# Fitting a nanobody to a charged, partly oily surface

How can a binder grip hydrophobic side chains that lie among charged ones? Covering valine and leucine releases water favorably, but burying a neighboring arginine or aspartate is costly unless it finds a new polar partner. A largely helical site on a glycosyltransferase family 1 protein from Microbacteriaceae poses this problem for a 126-residue nanobody.

Target sequence: MIRLLWRLYHLTPWRQRRLLQRADAVVTVSETTREILRRYKSTTRPIVVVPNAAGEPDEASAALAASLPDRSAARSLVYMGSFMPHKNVESLARAMRLLPDYELHFMSRASDETVEMLRSLAPTAKLVFHQGASDEECRATFARATAVVGTSRDEGFGIPLVEAMSLGTPIVVSDIPIFREVGGDAAVYVDPLSAKGIADGVRVLEDSAVWRKLSARARERAATYSWRTSARALFTLLSEVGRR

Starting nanobody: QVQLVESGGGLVQAGGSLRLSCAVSGRTFGYFAMGWFRQAPGKEREFVAGISSSGGRTYVADSAKGRFTISRDNAKNSVYLQMDSLKPEDTALYYCAADVYFPPGSAPNPNNYVYWGQGTQVTVSS

Backbone model:
């Protein structure tokens, strides 16, 4: 009998530990999370990393991205995520004060209070609130963008980053372990507490040669997170555990 | 855009020392990891030493370990290669190169570097 744990978010810490101890193996989405589980000795069972993936881009967004092989001059940044405090969207807004030639697109729904707060931090910046963009709108916005940006101080995996990278869009992200794991050589890493550092990191991508090289790396990196690759890793694990 | 200019090469006797410098133009130097590569006649370009954008990590190729030290000064937009205990087999054209990524624990692939200098010749006589 094979028992795998995929979802623990509705359980108390005591119930989470109990389930982890009864499973044949534990599956997690990142090396970063596996290291946390090992450090706190949350289980003695094998811990296998099966990353989340993005689907293949649809034909329309792939064609749009292909029509824009150099977006270093697009001056468009995209944020895809919530407005929770750990996402640190405030520092991203402050950085936009130093990027007056850029637009920053917020794809998720934001309350009127959040919009007012962000506009007050960057009153002269070009902030665009999509108020809950459709998947098609998000992919099109990624495909036109210079970069996708993320200033989180803590993050689980960052599925939107992989989606953007699949469209050849480089990322400018916090220098934290999970973003290093996801972004690899396809990202510019910034201090999330430095508005100037965030802005200067964005401007690294204004060099066409840098942008094109990171775009190619982003496509290659996103391919390692395909659902086909993750399905193979899971199938291999199930085969190994089933033989025991 | 970003330009790299190497200097400090020359002729030196075996056992001697040289210090190579690489001056880097542009305001984004602090985001670039830097590397030194070398190419001897008839051979492929090989990695010598690399340093992360902050300077906090370095990696030196086995052929140069213990003899060469890479450092950087971000205030002066410069990277240095201190070469001690030079051998005739160190004779080569030495290149400075830049990229935004510096791999942990391994020699970087030269094909991934965005910017290259023109090189400075180091000749070590026996």

All structures and binding effects here are predicted by computation, not measured in a laboratory. Residues are numbered sequentially along each chain, without an antibody numbering scheme. Every round mutates the best design so far, called the parent, and is compared with it.

## 1. Position 100

The nanobody's Val100, in the CDR3 loop, rests against target Leu214. What does p.Val100Tyr do there?

Predicted affinity is far lower, and the parent stays. No reliable pose emerges, possibly because the ring needs more room than this spot offers.

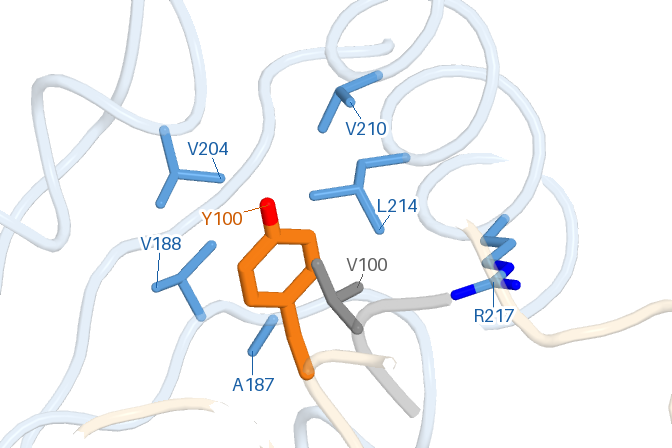
The site of p.Val100Tyr near target Val204, Leu214 and Arg217, with the old side chain gray, the new one orange and target residues blue. In every panel, a dashed line is a polar contact in that particular model; the description keeps to bonds found in a majority of the models.

## 2. Position 100

What if p.Val100Thr keeps valine's shape beside target Leu214 but swaps a methyl for a hydroxyl?

This variant is predicted to bind far better and becomes the parent. Thr100 still touches Leu214 and adds a hydrogen bond to target Arg217. Its small branched side chain probably serves both the oily and the polar neighbor.

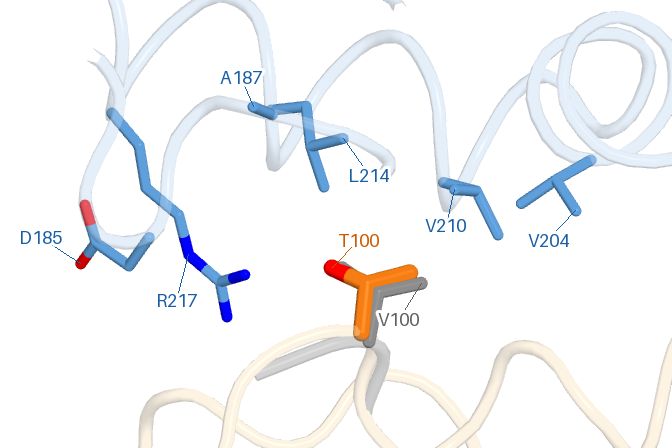
The mutation p.Val100Thr, shown with target Ala187, Leu214 and Arg217.

## 3. Positions 100, 113 and 114

Thr100 meets target Leu214 and Arg217, Tyr113 grazes Lys213, and Val114 lies against Ala209, Val210 and Lys213. How does trimming all three with p.Thr100Ser, p.Tyr113Gly and p.Val114Ala turn out?

The modelled interface deteriorates sharply, so the trio is dropped. There is no dependable pose to inspect. Lost packing or a looser loop could be responsible, but no single mutation can be blamed.

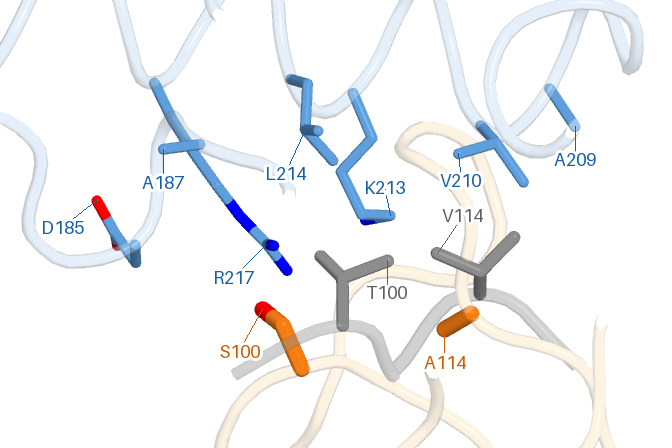
The mutations p.Thr100Ser and p.Val114Ala laid onto the parent's pose, near target Val210, Lys213 and Leu214.

## 4. Position 114

Can p.Val114Gln, with its longer polar side chain, take over valine's contacts with target Ala209, Val210 and Lys213?

The predicted effect is negative, and valine stays. Gln114 reaches the same three residues, yet the nanobody's Thr100 loses both Leu214 and Arg217. The substitution may shift the loop, exacting its price elsewhere.

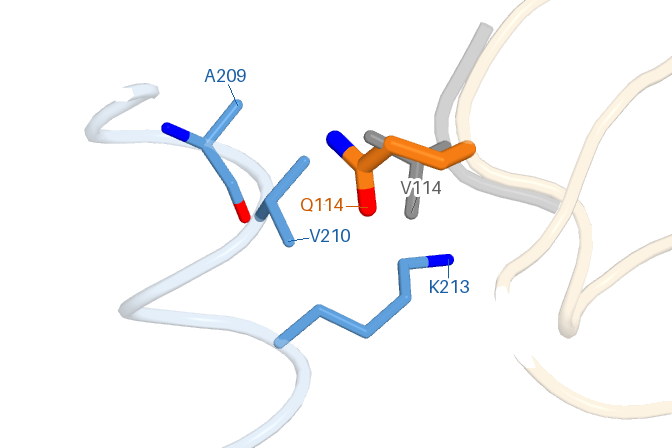
The mutation p.Val114Gln beside target Ala209, Val210 and Lys213.

## 5. Position 111

Asn111 hydrogen-bonds to target Lys213 through its own backbone. Does lengthening its side chain with p.Asn111Gln matter?

Predicted affinity is about the same, and the parent is retained. Gln111 makes the same bond, as one might expect of a contact that uses no side-chain atoms.

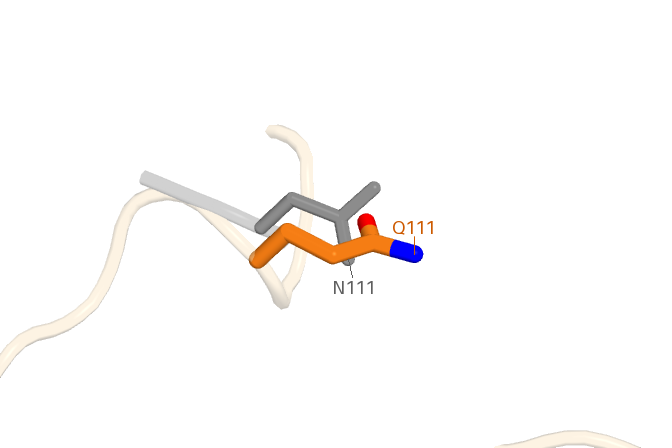
A close-up of p.Asn111Gln, with no target residue near enough to be drawn.

## 6. Position 100

Thr100 touches target Leu214 and bonds to Arg217. How does a purely hydrophobic ring, introduced by p.Thr100Phe, compare?

It is predicted to bind much worse and is discarded. As with tyrosine, the model finds no convincing pose, which suggests that bulk is the problem both rings share.

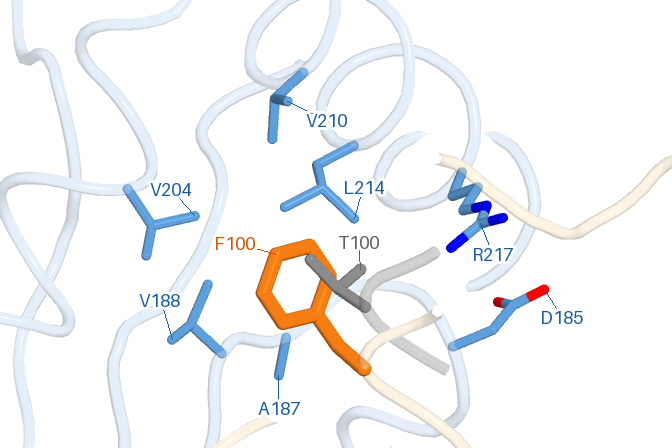
The mutation p.Thr100Phe among target Val188, Val204, Leu214 and Arg217.

## 7. Positions 106, 109 and 112

In CDR3, Ser106 and Asn109 make no lasting target contact, while the backbone of Asn112 bonds to target Arg217. What follows from p.Ser106Arg, p.Asn109Thr and p.Asn112Gln together?

Predicted affinity is higher, and all three enter the parent. Arg106 and Thr109 still have no steady partner on the target, and Gln112 keeps the backbone bond. The contacts do not explain the gain.

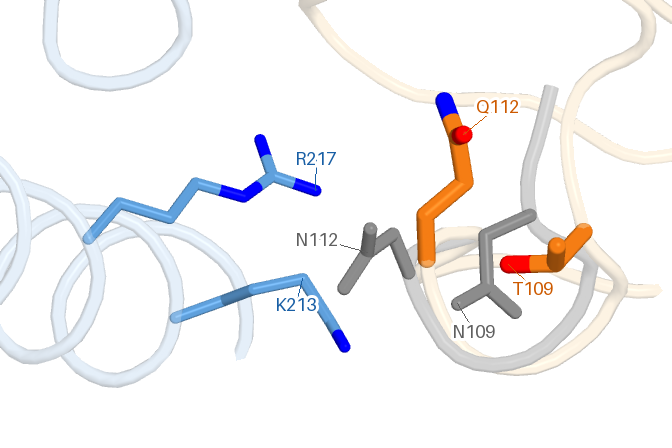
The mutations p.Asn112Gln and p.Asn109Thr, with target Lys213 and Arg217.

## 8. Positions 31, 99 and 111

Tyr31 in CDR1 covers target Asp200, Gly201 and Val204 and bonds to the backbone of Gly197. In CDR3, Asp99 forms a salt bridge with Arg217, and Asn111's backbone bonds to Lys213. What is the net result of p.Tyr31Val, p.Asp99Ser and p.Asn111Asp?

The modelled interface improves, making this the new parent. Val31 keeps the packing without the hydrogen bond, and Ser99 has no steady contact. Asp111's backbone bonds to both Lys213 and Arg217, whose positive charges may also suit its carboxylate.

Other nanobody residues adjust too. Thr100 trades its Arg217 bond for one to the backbone of target Ala187 and packs against Val188. Thr28 gains Asp200, while Val114 lets go of Ala209 and Lys213. The gain may come from this reseating, which cannot be assigned to one mutation.

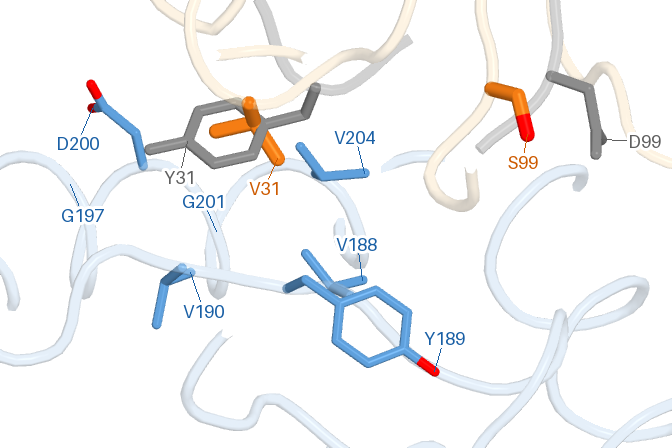
The mutations p.Tyr31Val and p.Asp99Ser, with target Gly197, Asp200, Gly201 and Val204.

## 9. Positions 32, 111 and 113

Phe32 leans on target Val204. Asp111 bonds through its backbone to Lys213 and Arg217, and Tyr113 does so to Lys213. How do p.Phe32Gln, p.Asp111Glu and p.Tyr113Gly fare?

The predicted effect is strongly negative, and none is kept. Gln32 only brushes Val204, and Glu111 holds Arg217 alone, although Gly113 preserves its bond. Thr28 also loses Asp200, Val31 loses Val204, and Gln112 loses Arg217. Both loops seem to slacken, perhaps through weaker hydrophobic packing and glycine's flexibility.

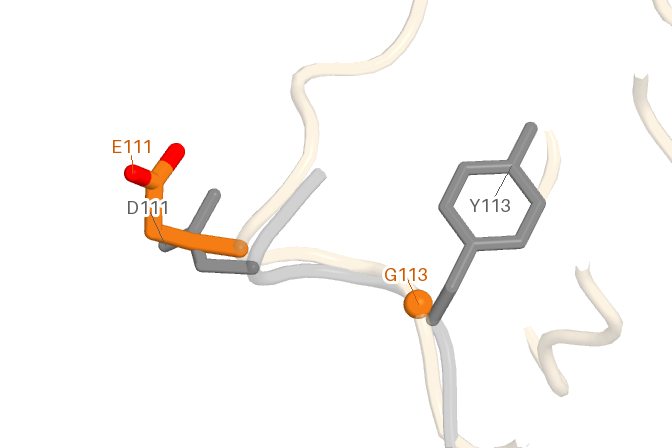
The mutations p.Asp111Glu and p.Tyr113Gly, with no target residue close enough to appear.

## 10. Position 100

Thr100 now bonds to the backbone of target Ala187 and touches Val188. What happens when p.Thr100Ser removes just its methyl group?

Predicted affinity is much lower, so threonine remains. Ser100 keeps both contacts, but the nanobody's Gln112 loses its backbone bond to Arg217. That seems little for so large a drop. The methyl may fill space or steady the loop.

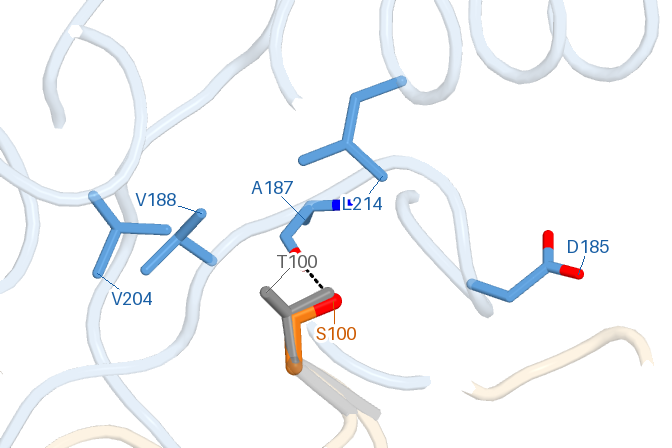
The mutation p.Thr100Ser near target Ala187, Val188 and Leu214.

## 11. Position 115

Tyr115, at the end of CDR3, hydrogen-bonds to target Asp207 and lies against both it and Val210. How does a positive charge from p.Tyr115Lys compare?

The variant is predicted to bind worse and is set aside. Lys115 forms a salt bridge with Asp207 and still touches Val210, while Thr28 gains contact with target Arg203. An exposed ion pair probably repays less than a ring that both packs and bonds.

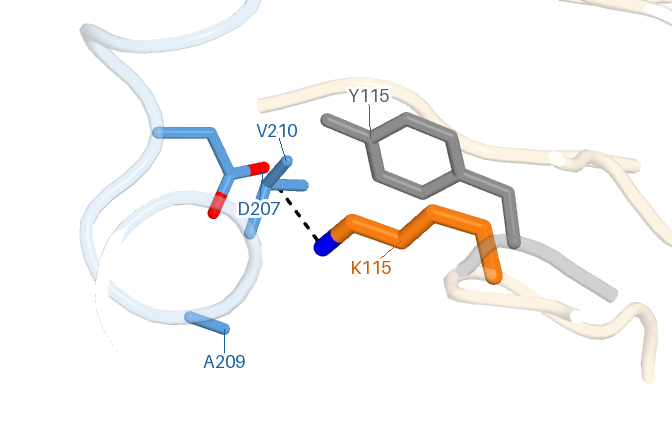
The mutation p.Tyr115Lys beside target Asp207, Ala209 and Val210.

## 12. Positions 32, 101 and 113

Phe32 contacts target Val204, Tyr101 lies across Gly184, Asp185 and Tyr189, and Tyr113's backbone bonds to Lys213. Where do p.Phe32Met, p.Tyr101Lys and p.Tyr113Phe lead?

The modelled interface deteriorates greatly, and the parent stands. No trustworthy pose is found. Replacing two contacting rings with flexible chains is a plausible cause, though the three effects cannot be separated.

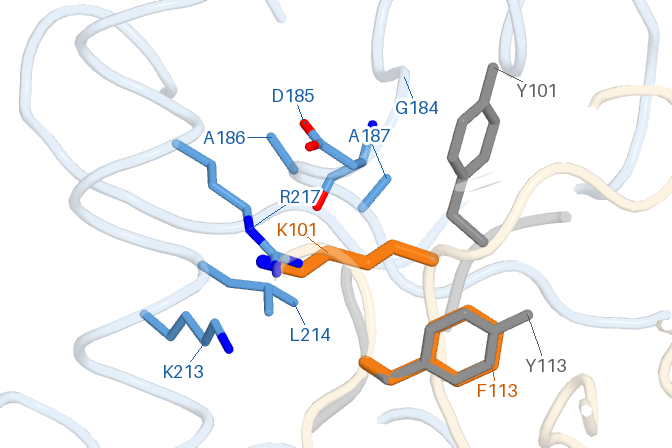
The mutations p.Tyr101Lys and p.Tyr113Phe placed on the parent's pose, near target Gly184, Asp185 and Lys213.

## 13. Position 101

Does Tyr101 need its hydroxyl to sit on target Gly184, Asp185 and Tyr189? The mutation p.Tyr101Phe removes only that group.

The predicted effect is essentially neutral, and the parent keeps tyrosine. Phe101 covers the same residues, suggesting that the ring does the work. Meanwhile, Gln112 exchanges its Arg217 bond for bonding and packing with Asp185, and Thr28 touches Arg203.

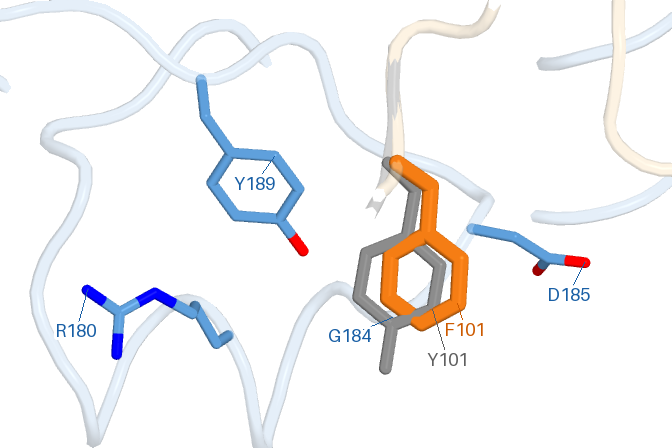
The mutation p.Tyr101Phe with target Arg180, Gly184, Asp185 and Tyr189.

## 14. Positions 31, 101 and 114

Val31 meets target Asp200, Gly201 and Val204, Tyr101 covers Gly184, Asp185 and Tyr189, and Val114 touches Val210. What comes of redistributing bulk with p.Val31Phe, p.Tyr101Val and p.Val114Leu?

The combination is predicted to bind far worse and is not adopted. It yields no credible pose. Losing the ring at 101 or crowding at 31 or 114 might each contribute.

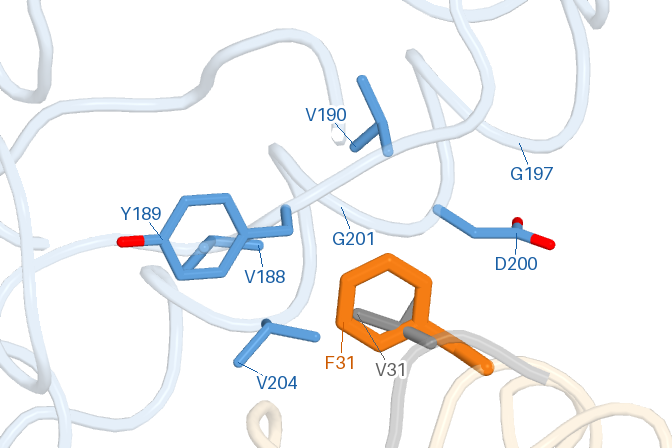
The mutation p.Val31Phe near target Gly197, Asp200, Gly201 and Val204.

## What this target wants

The best design comes from round 8 and also carries the mutations of rounds 2 and 7. Its interface is modelled with confidence, and its predicted affinity is far higher than the starting nanobody's.

Final nanobody: QVQLVESGGGLVQAGGSLRLSCAVSGRTFGVFAMGWFRQAPGKEREFVAGISSSGGRTYVADSAKGRFTISRDNAKNSVYLQMDSLKPEDTALYYCAASTYFPPGRAPTPDQYVYWGQGTQVTVSS

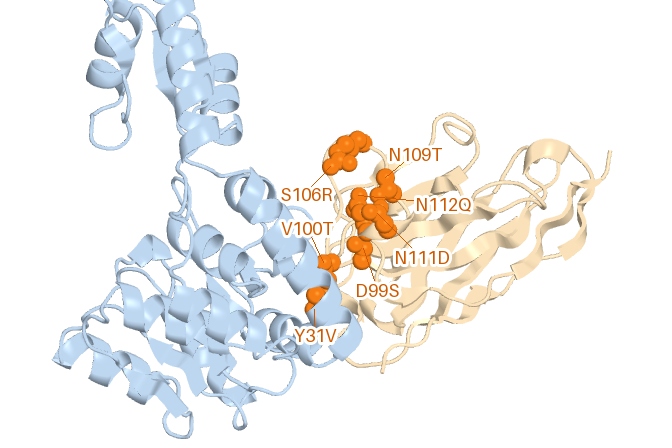
The final complex, with the target pale blue, the nanobody pale orange and side chains that differ from the start as orange spheres.

Above all, the predictions favor threonine at nanobody position 100, small, branched and able to hydrogen-bond beside target Ala187 and Val188. They favor a ring at 101 over Gly184, Asp185 and Tyr189, with tyrosine and phenylalanine about equal. Valine at 114 and tyrosine at 115 suit the patch around Val210 and Asp207, while the backbone of residues 111 to 113 engages Lys213 and Arg217. In CDR1, Thr28, Val31 and Phe32 cover target Val204, although their individual contributions are not isolated.

The modelled results argue against rings or serine at 100, glutamine at 114 and lysine at 115. Combinations that remove the ring at 32 or 101, or put glycine at 113, also do poorly. On this charged surface, the predictions appear to reward close packing and well-placed hydrogen bonds more than additional salt bridges.